The starting design is an antibody Fv directed at a Dabb family protein from Gemmatimonas sp. It sits across helices and strands of the target, using CDR-L1 and CDR-L3 for most of the contact, with help from CDR-H2 and CDR-H3. The structures here are predictions, and every verdict on binding is computed from them rather than measured.

Target sequence: MPMLVHAVYFWLRPDLSDDERASFESNLKALSAIPSQGCYIGTPASTDRPVIDRTYTWALVLLFRDMAEHDAYQVHPAHQQFVAQNKSRWSRVQIYDSE

Starting design: VH: QVQLVQSGAEVKKPGASVKVSCKAFGYTFTDHGMHWVRQAPGQGLEWVGWISDDGDITRYAQKFQGRVTMTRDTSISTAYMELSRLRSDDTAVYYCAREKYLGPGQLDSWGQGTMVTVSS VL: DIQMTQSPSSVSASVGDRVTIACQASQYMDLYLNWYQQRPGKAPQLLIYKASILQSGVPSRFSGSGSGTDFTLTINSLQPEDFATYYCQQDLVYPETFGGGTKLEIK

This is the structural model for those sequences.
């Protein structure tokens, strides 16, 4: 029974203030309150080989039971609020969905 | 009913500036950001920039950075786009467009457009 | 910047036909793709957001599908008012970019 793994990597703008960076982290972590089968939030690990992309600022990895749970997450008011508060703060987003 | 009413057509010489206004009706102006999108004659849509619902944050397409300023006046529910150092290739219809929700650029209401013509 | 490539650039069709319009993104977009209709001389109007959700008031003959990089707008049983130019647009990152447009003509 496959899970949907939704992995999102954020690159924050370099011109953000310390307060804006802290706000992003707090807002990102608040997404764990939205129903899912698991939620992991982190920053680049110490692993450092040419194939490892350590250039992102934050990672968000969510496990969903199926596509329906993923779609419900995407329209959830808390997710919409996260995007509203933070889209102006990132310069790049990379998403990998797997099952 | 949401409505965005823009200022009238402008004819400008190269090197001048233009300021287009966009007055909002039928919704809570401070709950929605505003986008500006232009369309040169016979061409497609080109995103110019965005201003947040409270006006504190702007983002501009790189080609306009340093020449465009977006502002809003919440007391009269009006957004503005000012473009300076105009060139002939700035000739276009300029639209204001409201985002459906804060953040995503789902542009659910558009002004009627303002033709800006730049010619010598 | 994320580039959006539409195809075809134009299509001729008859009333009652089914038409598909493609939009391809230069990177993975998940569902951050919107579709607009622009009738001649008019401002664009939002048709579909989040790849597949119909905007209020849009007839059900319009549908959107796809995710990631490849998206499709489908119009079933074309009506005279559907002859217009259609644009896709990504809204994942600034600058929000549009496809080049697809002009749908009566023939």
């Amino acid at each position: 029974m496959p899970m949907l793994v939704h992995a999102v990597y954020f690159w924050l703008r370099p011109d953000l203030s310390d307060d804006e960076r802290a706000s992003f982290e707090s807002n990102l972590k608040a997404l764990s309150a939205i129903p899912s089968q698991g939620c992991y939030i982190g920053t680049p690990a110490s692993t450092d080989r040419p194939v490892i992309d350590r250039t992102y600022t934050w990672a968000l990895v969510l496990l969903f039971r199926d596509m329906a749970e993923h779609d419900a997450y995407q329209v959830h008011p808390a997710h919409q609020q996260f995007v509203a508060q933070n889209k102006s703060r990132w310069s790049r987003v990379q998403i990998y969905d797997s099952e | 009913q949401v409505q965005l009413v823009q200022s009238g057509a402008e004819v400008k010489k190269p090197g001048a500036s233009v300021k287009v206004s966009c007055k909002a009706f039928g919704y809570t102006f401070t709950d929605h950001g505003m986008h500006w999108v232009r369309q040169a004659p016979g061409q497609g849509l080109e995103w110019v920039g965005w201003i947040s619902d409270d006006g504190d944050i702007t983002r501009y397409a790189q080609k306009f950075q340093g020449r465009v300023t977006m502002t809003r006046d919440t007391s009269i529910s009006t957004a503005y786009m000012e473009l300076s150092r105009l060139r002939s290739d700035d000739t276009a219809v300029y639209y204001c467009a409201r985002e459906k929700y804060l953040g995503p650029g789902q542009l659910d209401s558009w002004g009627q457009g303002t033709m800006v013509t730049v010619s010598s | 910047d994320i580039q959006m490539t539409q195809s075809p650039s134009s299509v001729s069709a008859s009333v009652g036909d089914r038409v598909t319009i493609a939009c391809q993104a230069s990177q993975y977009m998940d569902l951050y793709l919107n579709w607009y209709q622009q009738r001649p001389g008019k401002a664009p109007q939002l048709l579909i957001y989040k790849a597949s959700i119909l905007q209020s008031g849009v007839p059900s003959r319009f549908s959107g599908s796809g995710s990631g990089t490849d998206f499709t707008l489908t119009i079933n049983s074309l009506q005279p008012e559907d002859f217009a130019t259609y644009y896709c647009q990504q809204d994942l990152v600034y600058p929000e970019t549009f496809g080049g447009g697809t002009k749908l003509e009566i023939k």

Numbering runs sequentially along each chain and follows no antibody scheme. CDR-L1 lies against target His70, Gln74, Ile95 and Asp97, while CDR-L3 follows the stretch from target Lys87 to Ile95. On the heavy side, CDR-H2 reaches target Arg13 and Ser88, and CDR-H3 meets target Val83 and Lys87. Each variant is built on the best design so far, the incumbent, and compared with it.

## Variant 1: heavy P104W/light Y94W

Heavy Pro104 rests on target Val83, and light Tyr94 lies against target Lys87 and Ser88. Both become tryptophan, and the predicted outcome for binding is a steep decline.

No reliable pose emerges. Two bulky indoles may overcrowd this helix, though either alone could be responsible.

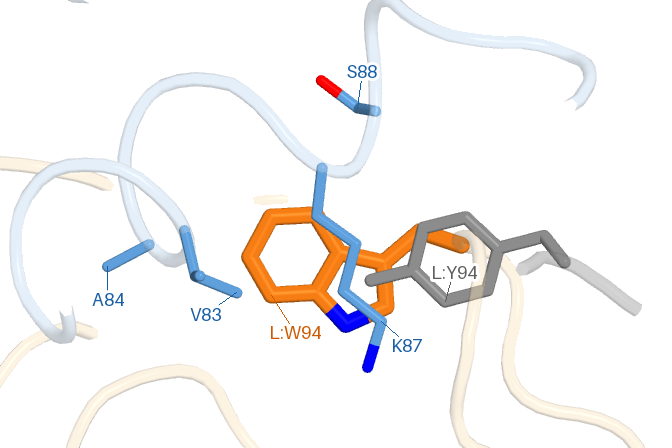
Light Y94W is shown beside target Val83, Ala84, Lys87 and Ser88, with the old side chain gray, the new one orange and target residues blue. These views use one predicted model apiece and draw its polar contacts as dashes; the discussion ignores those that don't recur across predictions.

## Variant 2: light D30S/L92I

Light Asp30 hydrogen-bonds to target Gln74. Light Leu92 touches target Val93 and Ile95 and makes a backbone hydrogen bond to target Trp90. The takeaway for D30S/L92I is that predicted binding deteriorates sharply.

The complex cannot be placed with confidence. Serine's shorter reach and isoleucine's branching near the backbone are both plausible causes.

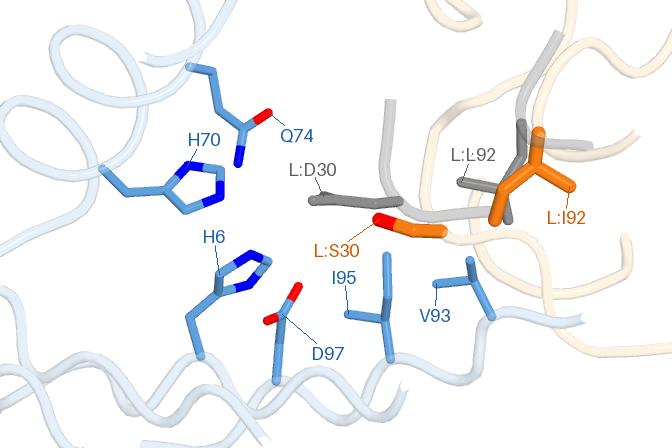
Light D30S/L92I appears with target His6, His70, Gln74, Val93, Ile95 and Asp97.

## Variant 3: light D30I

Light Asp30, besides bonding to target Gln74, sits near the like charge of target Asp97. With isoleucine there, the variant is predicted to perform far worse than the incumbent.

Its pose is uncertain, but this time the mutation stands alone. Losing the polar contact apparently outweighs any relief from charge repulsion.

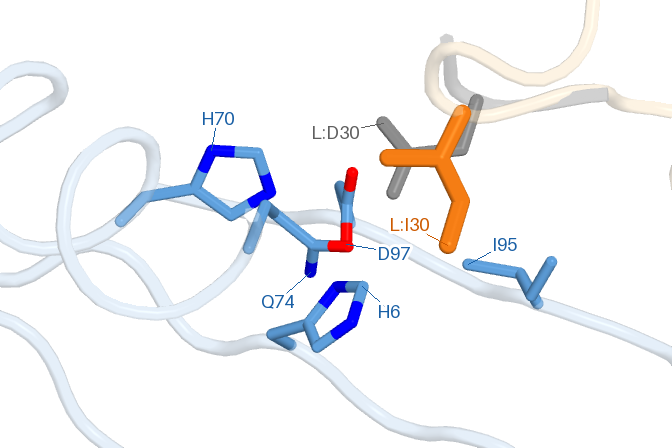
Light D30I is drawn among target His6, His70, Gln74, Ile95 and Asp97.

## Variant 4: light L31N/E96W

Light Leu31 leans on target His70, and light Glu96 forms a salt bridge with target Lys87. The L31N/E96W variant shows greatly reduced computed binding.

There is no dependable structure to inspect. Tryptophan cannot keep the salt bridge, a likely cost, but asparagine also gives up hydrophobic surface.

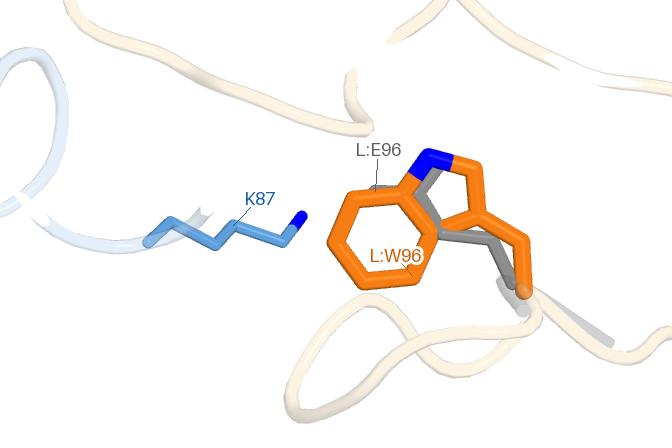
Light E96W is shown near target Lys87, with the variant overlaid on the earlier design's pose.

## Variant 5: light Y28F/E96R

Light Tyr28 covers target Ile95 and Asp97 and hydrogen-bonds to the latter, while light Glu96 pairs with target Lys87. They become phenylalanine and arginine, and the expected result is a large drop in binding.

The docking is unresolved. Arginine probably repels the lysine, though the missing tyrosine hydroxyl may count too.

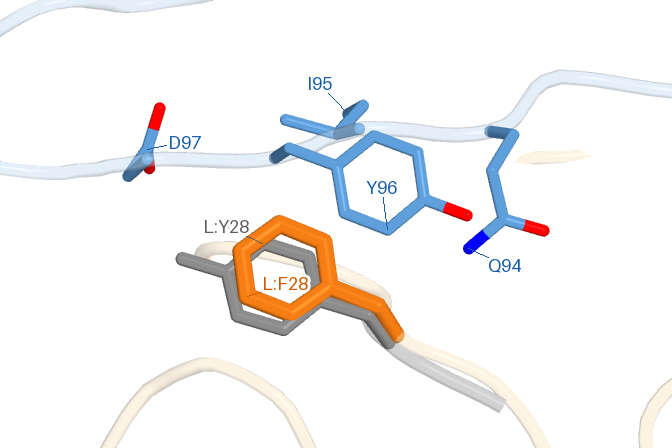
Light Y28F, overlaid on the earlier design's pose, appears with target Gln94, Ile95, Tyr96 and Asp97.

## Variant 6: light L31M/Y94R

Light Leu31 contacts target His70, and light Tyr94 contacts target Lys87 and Ser88. The takeaway for L31M/Y94R is that modelled binding deteriorates, so the starting design remains the incumbent.

No trustworthy pose comes out. A positive charge beside target Lys87 is again suspect, but its effect cannot be separated from the methionine's.

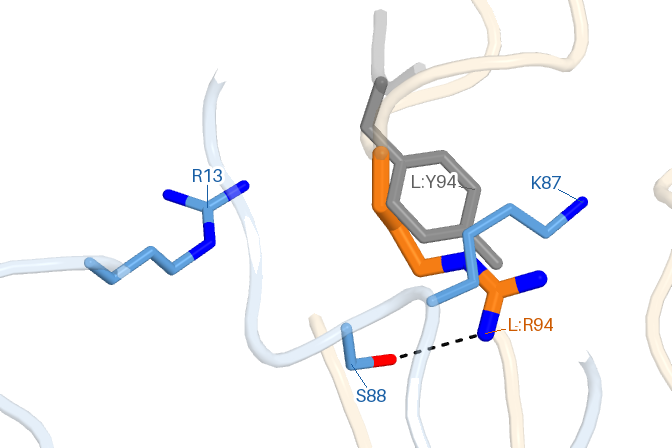
Light Y94R is drawn with target Arg13, Lys87 and Ser88.

## Variant 7: heavy W50H/light E96D

Heavy Trp50 sits against target Ser88, and light Glu96 supplies the salt bridge to target Lys87. With histidine and aspartate in their places, the variant is predicted to perform better than the incumbent. Both mutations carry forward.

Light Asp96 keeps the salt bridge, whereas heavy His50 makes no lasting target contact. Heavy Pro104 gains packing against target Ala84 and Lys87, and heavy Gly103 loses its backbone hydrogen bond to that lysine. The shorter acid may let the helix settle closer to the proline, but neither mutation can be credited alone.

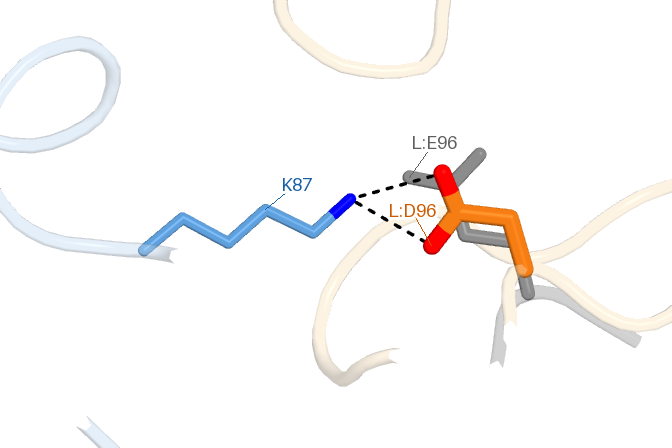
Light E96D is shown next to target Lys87.

## Variant 8: heavy L102R/light Y94A

Heavy Leu102 touches target Ala84 in the incumbent, and light Tyr94 covers target Lys87 and Ser88. The variant with arginine and alanine there shows much weaker predicted binding.

Heavy Arg102 lies against target Gln80 and Gln81, light Ala94 only grazes target Lys87, and heavy Arg59 loses its packing with target Ser88. Removing the aromatic cover from the lysine is a plausible cause, although the new arginine may contribute.

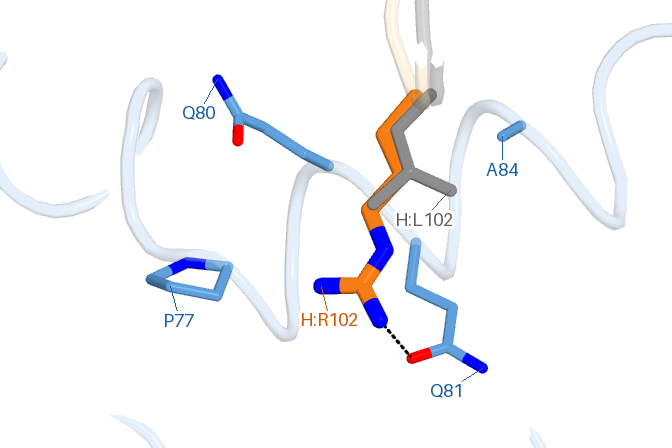
Heavy L102R appears with target Pro77, Gln80, Gln81 and Ala84.

## Variant 9: heavy R59E

Heavy Arg59 contacts target Arg13, despite their like charges, and target Ser88, whose backbone it hydrogen-bonds. It becomes glutamate, and the computed outcome for binding is a decline.

Heavy Glu59 hardly reaches either residue. Light Tyr28 and Val93 pick up contacts along the target strand, but heavy Ile57 leaves target Ser88, and heavy Pro104 leaves target Val83 and Ala84. Arginine's reach and hydrogen bond seem to matter more than charge complementarity.

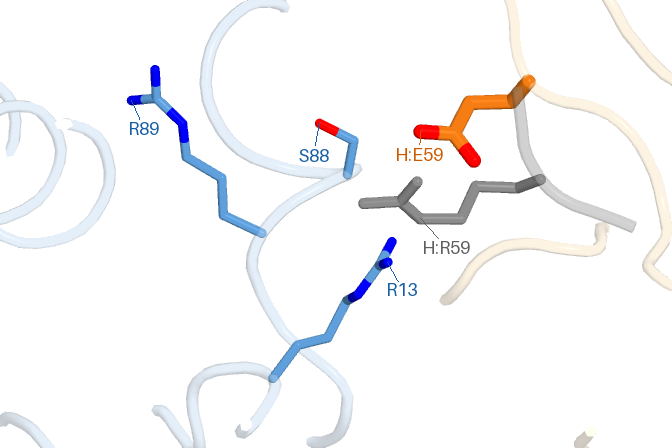
Heavy R59E is drawn with target Arg13, Ser88 and Arg89.

## Variant 10: heavy R59Y

The same heavy Arg59, spanning target Arg13 and Ser88, now becomes tyrosine. The takeaway is that predicted binding deteriorates.

Heavy Tyr59 touches both residues and hydrogen-bonds to target Arg13, but the bond to the target Ser88 backbone is gone. The pose shifts: light Gln27 and Tyr28 gain hydrogen bonds to the target backbone, while heavy Ile57 and Pro104 lose the same packing as with glutamate. This suggests that arginine helps seat the heavy chain.

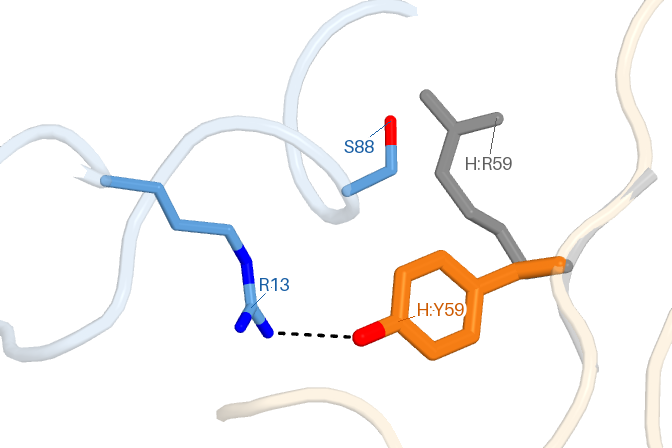
Heavy R59Y appears with target Arg13 and Ser88, with the old binder overlaid on the new pose.

## Variant 11: heavy G105Y/light L92W

Heavy Gly105 just brushes target Lys87. Light Leu92 contacts target Val93 and bonds through its backbone to target Trp90. With tyrosine and tryptophan there, the variant is expected to perform far worse than the incumbent.

No convincing pose is found, perhaps because one or both positions lack room for a large ring.

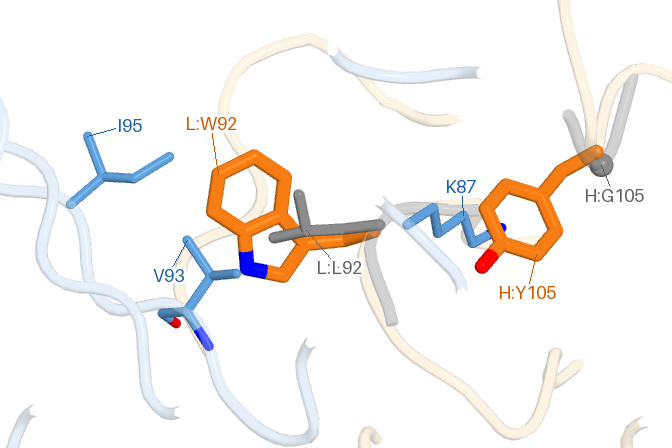
Heavy G105Y/light L92W, overlaid on the earlier design's pose, is shown with target Lys87, Val93 and Ile95.

## Variant 12: heavy P104M/light Y28V

Heavy Pro104 nestles against target Val83, Ala84 and Lys87, while light Tyr28 touches target Ile95 and hydrogen-bonds to target Asp97. The variant with methionine and valine shows sharply reduced modelled binding.

Its placement is unreliable. Methionine may loosen CDR-H3, and valine cannot supply the tyrosine's hydrogen bond, so either could be responsible.

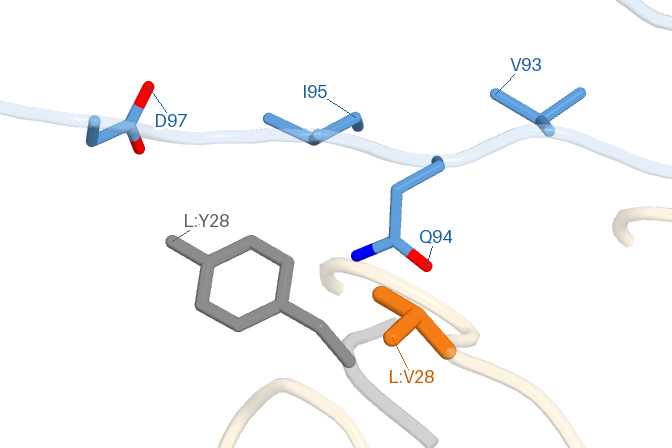
Light Y28V is drawn with target Val93, Gln94, Ile95 and Asp97.

## Variant 13: heavy Y101K

Heavy Tyr101, in CDR-H3, has no persistent contact with the target. It becomes lysine, and the predicted outcome for binding is an improvement. Y101K carries forward.

Heavy Lys101 has no persistent contact either, and the only other change is that heavy Arg59 loses packing against target Ser88. The contacts do not explain this gain.

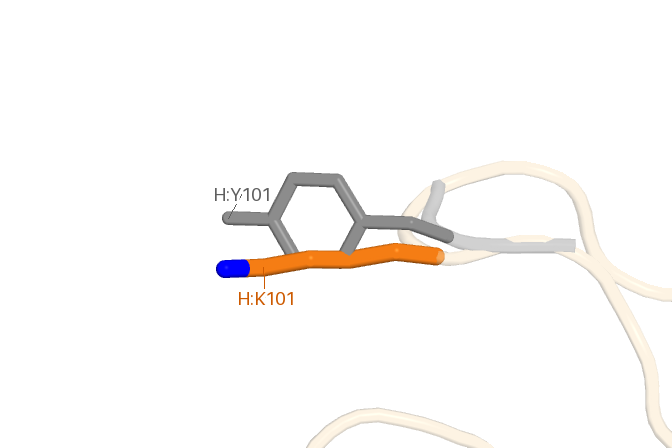
Heavy Y101K is shown with no target residue close enough to draw.

## Variant 14: light Y28W/D30T

Light Tyr28 lies on target Ile95 and Asp97, bonding to the latter, and light Asp30 now hydrogen-bonds to target His70 and Gln74. The takeaway for Y28W/D30T is that computed binding weakens.

Light Trp28 preserves the tyrosine's contacts, while light Thr30 touches target Gln74 without either hydrogen bond. That points toward D30T, consistent with the other replacements of this aspartate, though a cost from tryptophan remains possible.

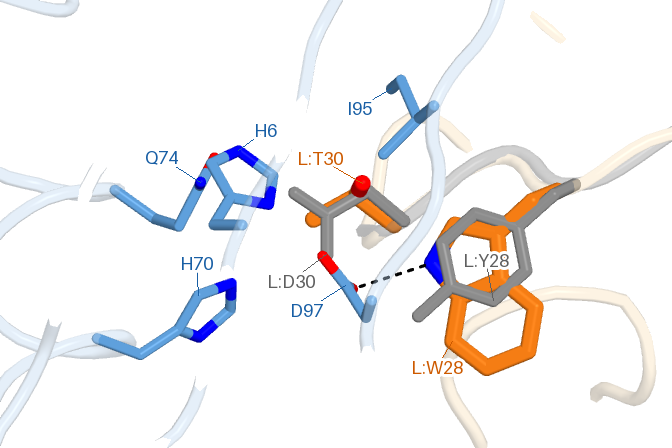
Light Y28W/D30T appears with target His6, His70, Gln74, Ile95 and Asp97.

## Variant 15: heavy R59Y/light D91S

Heavy Arg59 bonds to the backbone of target Ser88, and light Asp91 uses its own backbone to bond to target Lys87. With tyrosine and serine there, the variant is predicted to perform far worse than the incumbent.

The pose is too uncertain to read. R59Y alone costs less on an earlier incumbent, hinting that the light Asp91 side chain also matters, perhaps by shaping CDR-L3.

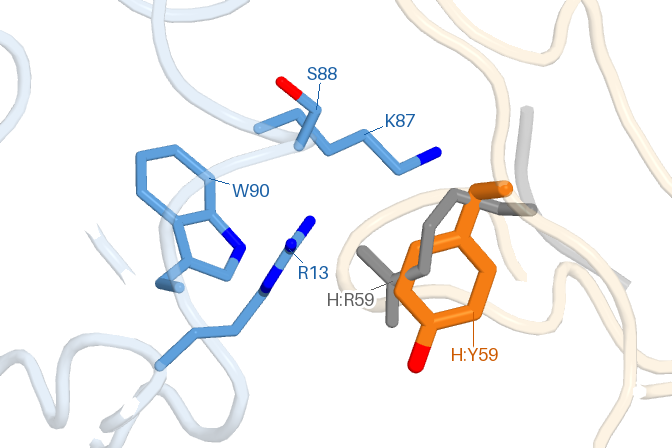
Heavy R59Y is drawn with target Arg13, Lys87, Ser88 and Trp90.

## Variant 16: heavy H50W/light Y94F

Heavy His50 has no stable target contact, and light Tyr94 rests on target Lys87 and Ser88. The variant with tryptophan and phenylalanine shows improved predicted binding, and both mutations are kept.

Heavy Trp50 regains target Ser88 as heavy Ile57 loses it, and light Phe94 keeps the tyrosine's packing. The hydroxyl therefore looks dispensable, but the gain could come from either mutation or both.

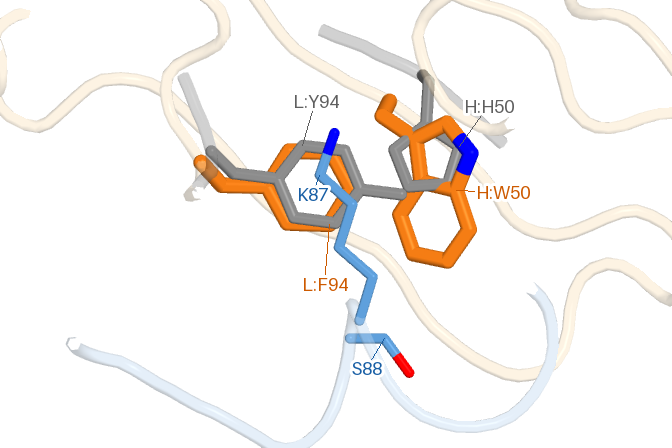
Heavy H50W/light Y94F is shown with target Lys87 and Ser88.

## Variant 17: light D96A

Light Asp96 holds the salt bridge to target Lys87. It becomes alanine, and the computed outcome for binding is a steep decline.

Light Ala96 makes no sustained target contact. With nothing else mutated, this is the clearest evidence that the charge pair matters.

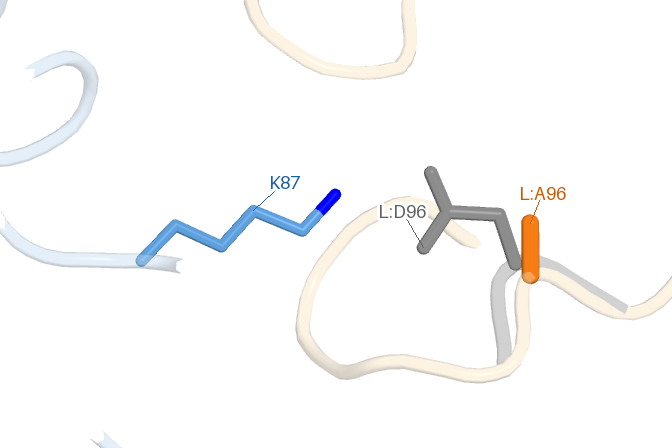
Light D96A appears beside target Lys87.

## The final design

The best design overall is variant 16, which is predicted to bind far better than the start. It carries heavy Y101K and light Y94F/E96D, with heavy position 50 back at its original tryptophan.

Final design: VH: QVQLVQSGAEVKKPGASVKVSCKAFGYTFTDHGMHWVRQAPGQGLEWVGWISDDGDITRYAQKFQGRVTMTRDTSISTAYMELSRLRSDDTAVYYCAREKKLGPGQLDSWGQGTMVTVSS VL: DIQMTQSPSSVSASVGDRVTIACQASQYMDLYLNWYQQRPGKAPQLLIYKASILQSGVPSRFSGSGSGTDFTLTINSLQPEDFATYYCQQDLVFPDTFGGGTKLEIK

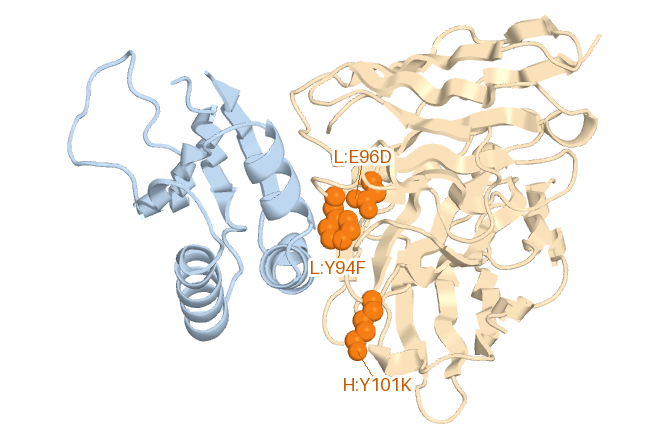
The whole final complex is shown with the target pale blue, the binder pale orange and side chains that differ from the start as orange spheres.

## What this target wants

The predictions favor a binder organized around target Lys87 and Ser88. The lysine wants an acid at light 96, aspartate in the best design, along with a backbone hydrogen bond from light Asp91. A phenylalanine or tyrosine ring at light 94 covers both target residues, and heavy Pro104 fits the adjoining helix. Heavy Arg59 is preferred for bonding to the target Ser88 backbone, with heavy Trp50 packing alongside. Lysine is favored over tyrosine at heavy 101, for no visible reason.

Across the rest of the site, the predictions favor aspartate at light 30 for hydrogen bonds to target His70 and Gln74, a hydrogen-bonding aromatic at light 28 over target Ile95 and Asp97, and leucine at light 92 against target Val93. The preferences at light 28, 91, 92 and 94 and heavy 50 and 104 rest on paired mutations, so they are less certain.

On this computed evidence, avoid removing the acid that faces target Lys87, placing arginine beside that lysine, or crowding the CDR3 loops with larger rings. Be wary, too, of tidying away like charges: heavy Arg59 and light Asp30 each sit near one, yet every variant that replaces either is predicted to bind less well.